Designing a minibinder against the spore coat protein CotE

The target is CotE from Bacillaceae, a protein that helps assemble the outer coat of the spore.

Target sequence, possibly a single domain: MPSENDARYREIVTKAVCGKGKKNCKDIHVIKPPQKPSSILGCWIINHEYEADRKGDSVEVIGSYDVNVWYSYDDNTKTDVITDNVSYTEVVPLKMKQKELIGDEVDVIARAIKQPNTLEASIGEKGKEVEVEVEKEFSAEIVGETKVCIQIHPDAEDDDYKNVKWEEQVSEEELKKIDTDFLEDKNQ

Starting binder, 65 residues: PPHFKFFYPEDIFKKYSPEAREKLEKLLEQIEEIYESGENTEETNERILSLIDEISEIFKEANSQ

Structure prediction before any mutation:
Amino acid sequence: MPSENDARYREIVTKAVCGKGKKNCKDIHVIKPPQKPSSILGCWIINHEYEADRKGDSVEVIGSYDVNVWYSYDDNTKTDVITDNVSYTEVVPLKMKQKELIGDEVDVIARAIKQPNTLEASIGEKGKEVEVEVEKEFSAEIVGETKVCIQIHPDAEDDDYKNVKWEEQVSEEELKKIDTDFLEDKNQ
Amino acid sequence: PPHFKFFYPEDIFKKYSPEAREKLEKLLEQIEEIYESGENTEETNERILSLIDEISEIFKEANSQ
Repeated sequence: MPSENDARYREIVTKAVCGKGKKNCKDIHVIKPPQKPSSILGCWIINHEYEADRKGDSVEVIGSYDVNVWYSYDDNTKTDVITDNVSYTEVVPLKMKQKELIGDEVDVIARAIKQPNTLEASIGEKGKEVEVEVEKEFSAEIVGETKVCIQIHPDAEDDDYKNVKWEEQVSEEELKKIDTDFLEDKNQ
Repeated sequence: PPHFKFFYPEDIFKKYSPEAREKLEKLLEQIEEIYESGENTEETNERILSLIDEISEIFKEANSQ
């Protein structure tokens, strides 16, 4: 008869965060409109998509977004919008927790806590290119299974399984409502 | 919070009537509001581009002939 229950501790298996990190990312994109720009009128970002995977003690985020630049040309007499798709790879370092993992399988969670946004846009020195500075920020975690020792409350004695709830004859209301399906009755 | 920033060169808009300048400012304000309050999706972008087209027509009128 095992008596491990006497130790007042039990091991449970639970999912827990095994590592987490954040990274603020800044980059400058160079875009060449088909017409020589006179002025930059506006800049904005849409269609951010990304995927994440674990790479050692880091999370690799691979994604893309569209940069739109609204500019004037022909001595500020005409305007147009140029769109450039940007692909990127970012590596988010994790602070790892020293816990034993059960196996190698983890769930990777990455979230853009700052979506890509335009910090600055300017016309380059040669006047033919637009330079766009973009900021984004990721939060990343990995979640794995680990064993945790928990202390059982001294008054917790309900791991002894008996016919208590059935033998207890539950309340009269409950007994009158017992469905025949509950008993696997073969009355039909 | 990041938003759509417009560079509004005075040289471009000097020849606009006060009514045209008011319309331009209204359109720019609408674009900024859409970008800040919406999700940055293709549908939101279509709304922004539509407003940009209205502004571009004002450009054409001011610089025609």

The site lies mostly on the target's strands. It includes the stretch from Ser39 to Asn47, the aromatic rings of Trp44 and Trp70, a polar loop and strand from Asp75 to Val81, and Thr118 to Ala121. The binder meets it with an N-terminal loop and three helices.

All structures and binding effects here are computational predictions, not measurements. Each step mutates the best design so far, the incumbent, and is compared with it.

We begin with binder tyrosine 8 to glutamate and isoleucine 12 to valine. Tyr8 has no steady target contact, while Ile12, in helix 1, packs against the target's Asn76. If we introduce both, we see tighter predicted binding, and this becomes the incumbent. Val12 keeps that contact and Glu8 makes none, while binder Phe7 gains packing on target Leu41, and binder Phe59 on target Lys78. The binder may settle more closely, though neither mutation can be credited alone.

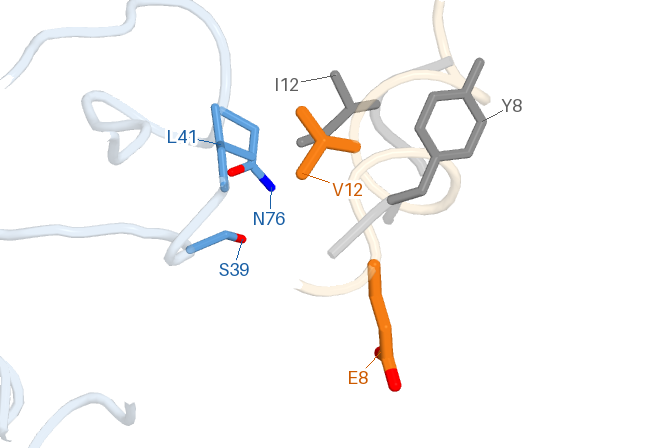
Isoleucine 12 to valine and tyrosine 8 to glutamate with target Ser39, Leu41 and Asn76; old side chains are gray, new ones orange and target residues blue. The close-ups each come from a single predicted structure, whose polar contacts are dashed; the discussion ignores those that don't recur across predictions.

Next is serine 56 to glutamine in helix 3, where the serine hydrogen-bonds to target Thr79. This binder is predicted to be comparable to the incumbent, which stays. Gln56 keeps the bond, adds one to the threonine's backbone and packs against it. The cost of ordering a long, flexible side chain may cancel these gains.

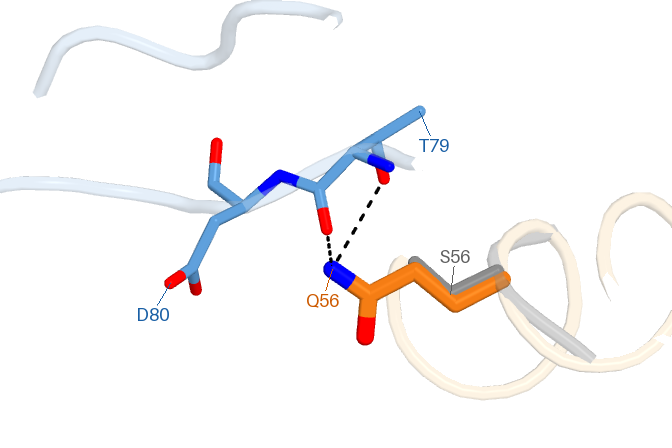
Serine 56 to glutamine with target Thr79 and Asp80.

The following step combines phenylalanine 4 to leucine, asparagine 45 to alanine and phenylalanine 59 to tyrosine. On the target, Phe4 packs against Trp44, Asn45 bonds to Trp44 and touches Ile46, and Phe59 lies along Asn76 to Thr79. The predicted grip loosens greatly, and the variant is dropped. It cannot be placed reliably on the target. Disturbing both Trp44 partners could be responsible, but the mutations cannot be separated.

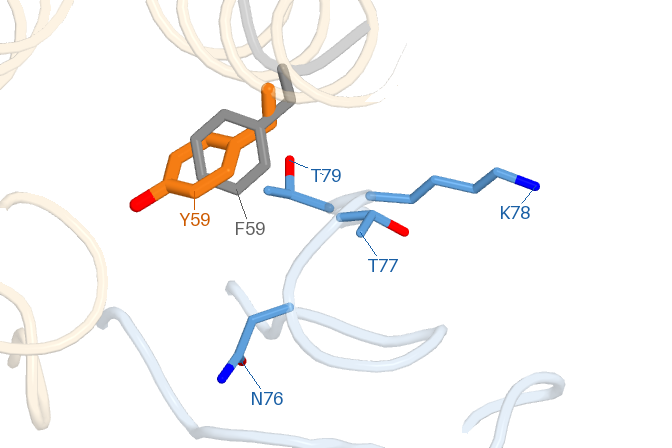
Phenylalanine 59 to tyrosine, laid onto the earlier design's pose, with target Asn76 to Thr79.

Phenylalanine 59 to aspartate removes the ring lying along target Asn76 to Thr79. If we introduce it, predicted binding holds steady, and the incumbent remains. The pose shifts, however. Asp59 hydrogen-bonds to target Trp70 and Thr79, while binder Lys5 and Phe7 lose their backbone bonds to target Cys43 and Leu41. One set of contacts seems to be traded for another.

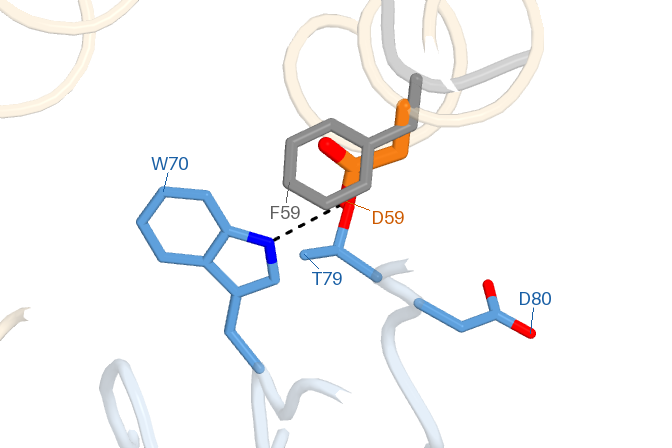
Phenylalanine 59 to aspartate, with the old binder laid onto the new pose, beside target Trp70, Thr79 and Asp80.

Leucine 49 to alanine changes a helix 3 residue that packs against target Trp44 and Val81. This binder is predicted to be far weaker than the incumbent and is discarded. Ala49 makes no steady contact, and binder Leu28 also loses target Trp70. A methyl group is probably too small to cover this hydrophobic patch.

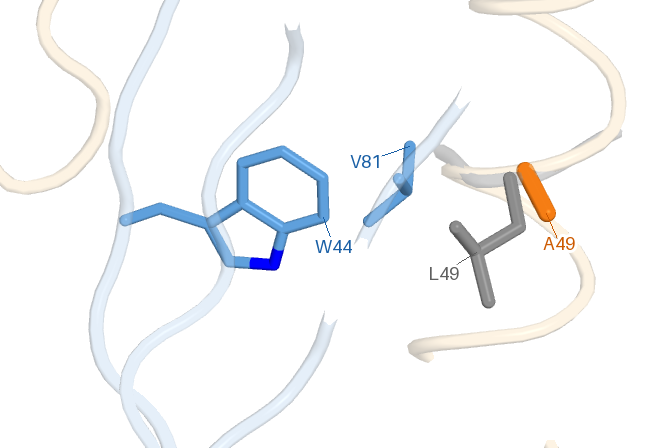
Leucine 49 to alanine with target Trp44 and Val81.

Asparagine 45 to glutamine lengthens the amide that bonds to target Trp44 and packs on Ile46. The modelled grip neither tightens nor loosens, so the incumbent stands. Gln45 retains both contacts, packs on the tryptophan and bonds to target Asn68. Either amide appears to suit this spot.

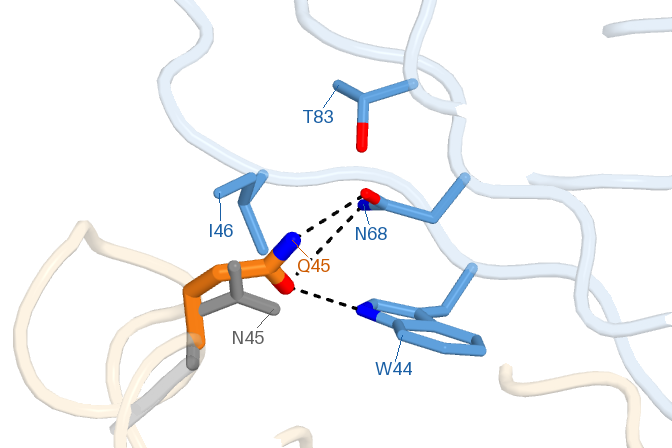
Asparagine 45 to glutamine with target Trp44, Ile46, Asn68 and Thr83.

Now come histidine 3 to glutamine, valine 12 to serine and lysine 15 to tyrosine. His3 grazes target Cys43, Val12 packs against target Asn76, and Lys15 brushes that same asparagine. With these introduced, we see looser predicted binding and keep the incumbent. Gln3 changes little, Ser12 swaps packing for a hydrogen bond, and Tyr15 finds no steady partner. An exposed hydrogen bond competes with water, so it may poorly replace the valine's packing.

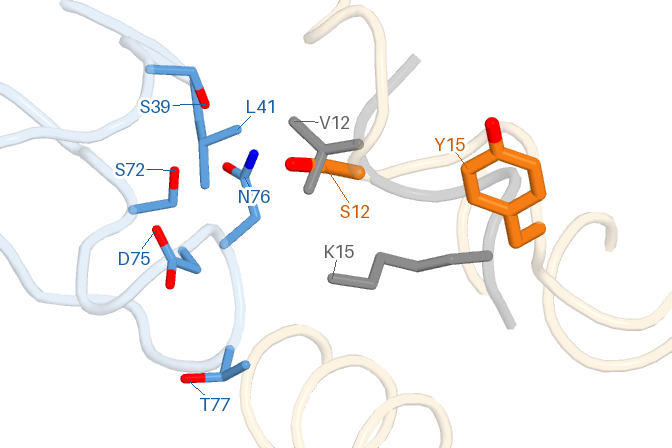
Valine 12 to serine and lysine 15 to tyrosine with target Ser39, Leu41, Ser72 and Asp75 to Thr77.

Serine 56 to aspartate revisits the hydrogen bond to target Thr79. This binder is predicted to be stronger and becomes the incumbent. Asp56 bonds to the threonine's side chain and backbone, while binder Phe7 gains target Thr118 and binder Pro9 gains target Trp70. Glutamine made similar bonds without benefit, so aspartate's shorter reach or its charge probably matters.

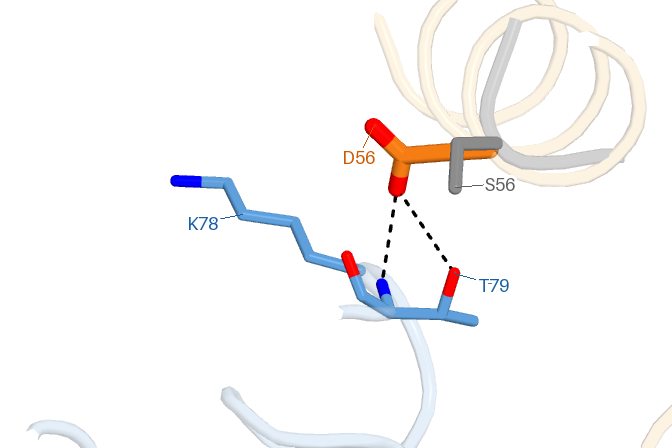
Serine 56 to aspartate with target Lys78 and Thr79.

Asparagine 45 to histidine is paired with asparagine 63 to isoleucine. The first asparagine contacts target Trp44 and Ile46, and the second packs on target Thr77. The predicted grip loosens sharply, and both mutations are dropped. The new residues keep those contacts, although binder Phe7, Pro9 and Val12 each lose some packing. The local contacts do not explain so large a fall.

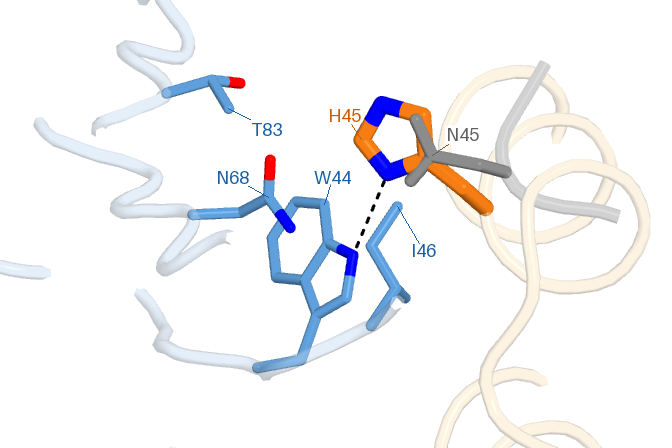
Asparagine 45 to histidine with target Trp44, Ile46, Asn68 and Thr83.

Histidine 3 to glutamate alters a loop residue that now rests against target Gln115. If we introduce it, predicted binding is steady, and the incumbent stays. Glu3 only skims target Cys43, suggesting that the histidine's contact contributes little.

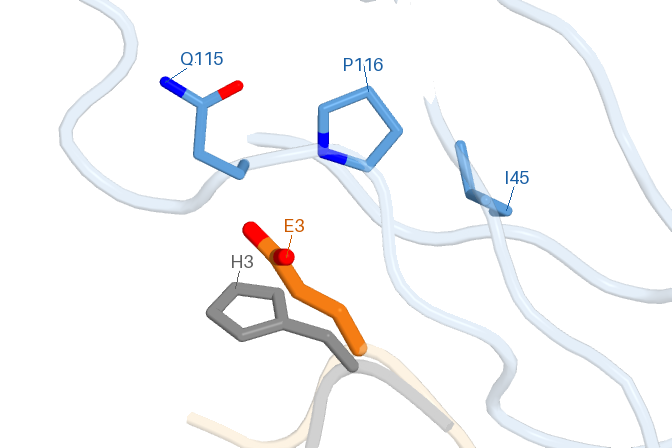
Histidine 3 to glutamate with target Ile45, Gln115 and Pro116.

The next step makes phenylalanine 4 to tyrosine, phenylalanine 7 to tyrosine and isoleucine 52 to phenylalanine. On the target, Phe4 touches Trp44, Phe7 nestles among Ile40 to Cys43, Thr118, Glu120 and Ala121, and Ile52 packs against Trp44, Trp70 and Val81. This binder is predicted to be far weaker and is set aside. Tyr4 and Phe52 keep their partners. Tyr7 bonds to the backbone of target Ala121 but loses Cys43, Thr118 and Glu120, and binder Asn45 loses its bond to target Trp44. The added bulk may crowd the interface.

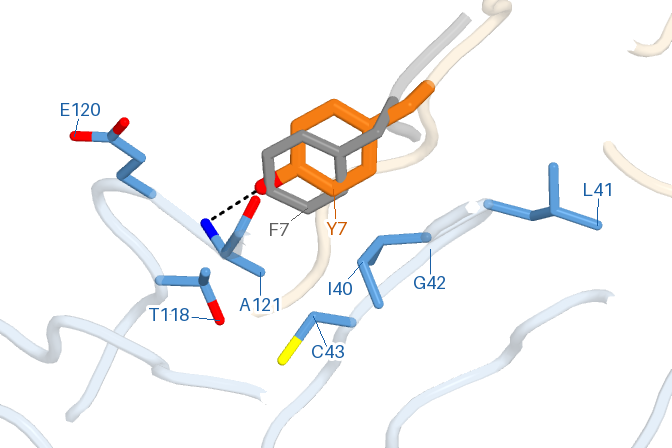
Phenylalanine 7 to tyrosine with target Ile40 to Cys43, Thr118, Glu120 and Ala121.

Phenylalanine 7 to tyrosine returns alongside lysine 60 to tyrosine. Phe7 occupies the niche just described, while Lys60 grazes target Thr77. The modelled grip loosens, leaving the incumbent in place. Tyr7 repeats its trade of packing for a hydrogen bond, and Tyr60 has no steady contact. The hydroxyl may push the Tyr7 ring out of position.

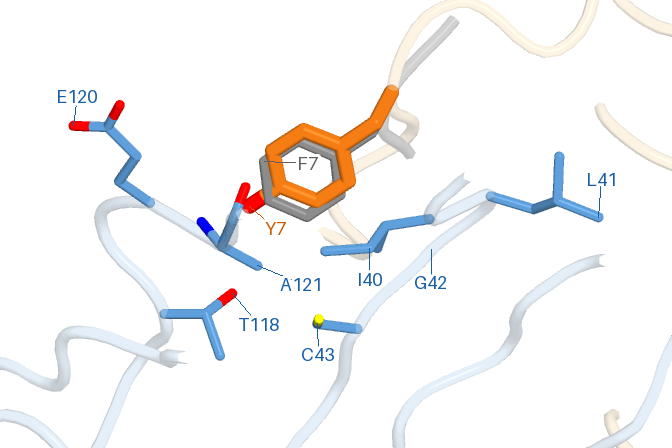
Phenylalanine 7 to tyrosine with target Ile40 to Cys43, Thr118, Glu120 and Ala121.

Histidine 3 to isoleucine and lysine 5 to isoleucine both alter the N-terminal loop. His3 touches target Gln115, while Lys5 pairs backbones with target Cys43, packs on Thr118 and bonds to the backbone of Leu119. If we introduce them, we see looser predicted binding, so neither is kept. Ile3 engages target Thr118, but Ile5 scarcely meets the target, and binder Phe7 loses its backbone bond to target Leu41. The loop appears to peel away from the strand.

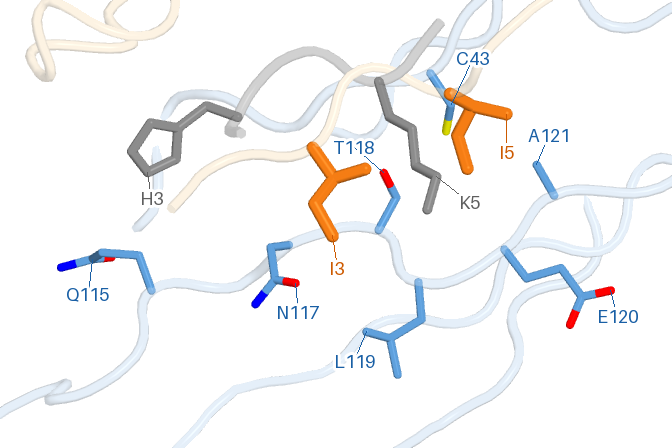
Lysine 5 to isoleucine and histidine 3 to isoleucine with target Cys43, Gln115 and Asn117 to Ala121.

Phenylalanine 4 to tyrosine now changes the ring against target Trp44 on its own. This binder is predicted to be comparable to the incumbent, which is retained. Tyr4 has no steady contact, so that packing seems dispensable, and this mutation alone is unlikely to explain the earlier large loss.

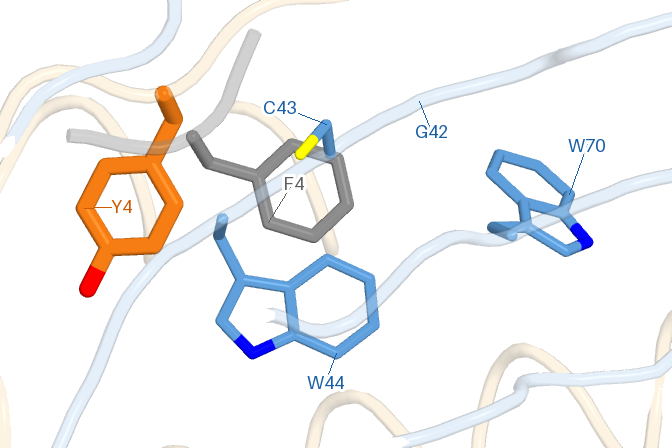
Phenylalanine 4 to tyrosine with target Gly42 to Trp44 and Trp70.

Another step joins phenylalanine 7 to tyrosine, valine 12 to glutamine and lysine 15 to serine. Phe7 sits in its niche, Val12 packs on target Leu41 and Asn76, and Lys15 bonds to the backbone of target Asp75. The predicted grip loosens, and the incumbent holds. On the target, Tyr7 loses Thr118 and Glu120, Gln12 bonds to the Asn76 backbone but gives up Leu41, and Ser15 has no steady partner. Lost packing is a plausible cause, though Tyr7 is never tested alone.

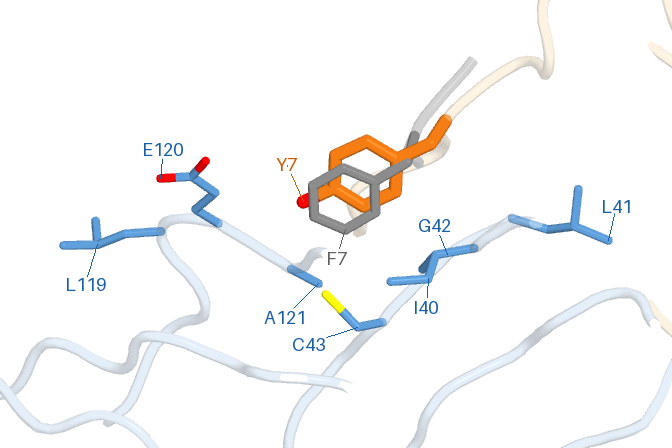
Phenylalanine 7 to tyrosine with target Ile40 to Cys43 and Leu119 to Ala121.

We then try proline 1 to glycine, asparagine 40 to histidine and glutamate 42 to threonine. Pro1 has no steady contact, Asn40 here only brushes target Asn47, and Glu42 hydrogen-bonds to it. If we introduce them, we see tighter predicted binding, and the variant becomes the incumbent. Gly1 stays free. His40 packs on target Ile46 and pairs backbones with Asn47, which Thr42 bonds through both backbone and side chain. This end of the interface probably sits more firmly, though the credit cannot be divided.

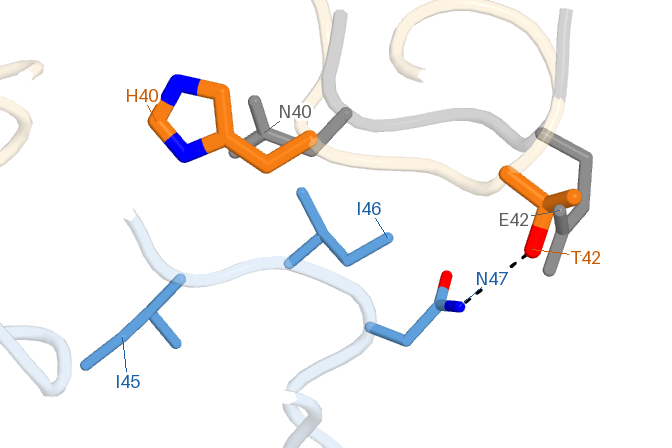
Asparagine 40 to histidine and glutamate 42 to threonine with target Ile45, Ile46 and Asn47.

This design is the best overall, carrying Gly1, Glu8, Val12, His40, Thr42 and Asp56. It is predicted to bind far better than the start, with a confidently modelled interface.

Final sequence: GPHFKFFEPEDVFKKYSPEAREKLEKLLEQIEEIYESGEHTTETNERILSLIDEIDEIFKEANSQ

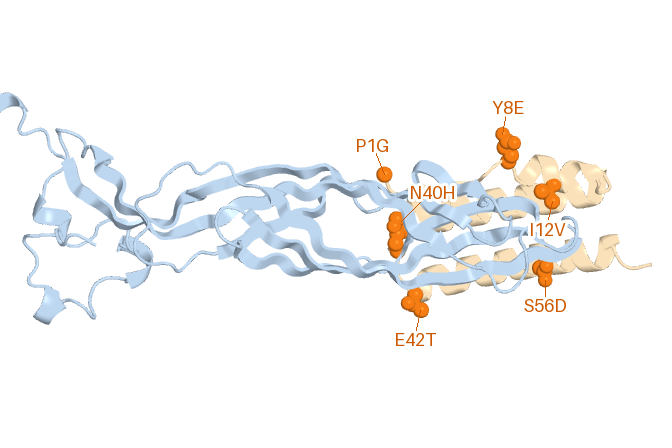
The final complex, with the target pale blue, the binder pale orange and side chains that differ from the start as orange spheres.

The predictions favor hydrophobic cover over the target's Trp44, Trp70 and Val81. Binder Leu49 has the clearest support, with Leu28, Tyr35, Ile48, Ile52 and Ile55 completing the surface. They also favor a loop that pairs with the target's backbone at Leu41 and Cys43, with binder Lys5 and Phe7 in place and the small, nonpolar Val12 nearby.

Around that core, the predictions favor binder Asp56 at target Thr79, an amide at binder position 45 beside target Trp44, and binder His40 with Thr42 at target Asn47. Binder positions 3, 4 and 59 tolerate some change, although aspartate at 59 shifts the pose.

The clearest thing to avoid is alanine at binder position 49. Tyrosine at 7, isoleucine at 5, polar residues at 12, alanine or histidine at 45 and phenylalanine at 52 are also suspect, but appear only in combinations. Added hydrogen bonds do not by themselves guarantee better predicted binding, especially when they cost packing.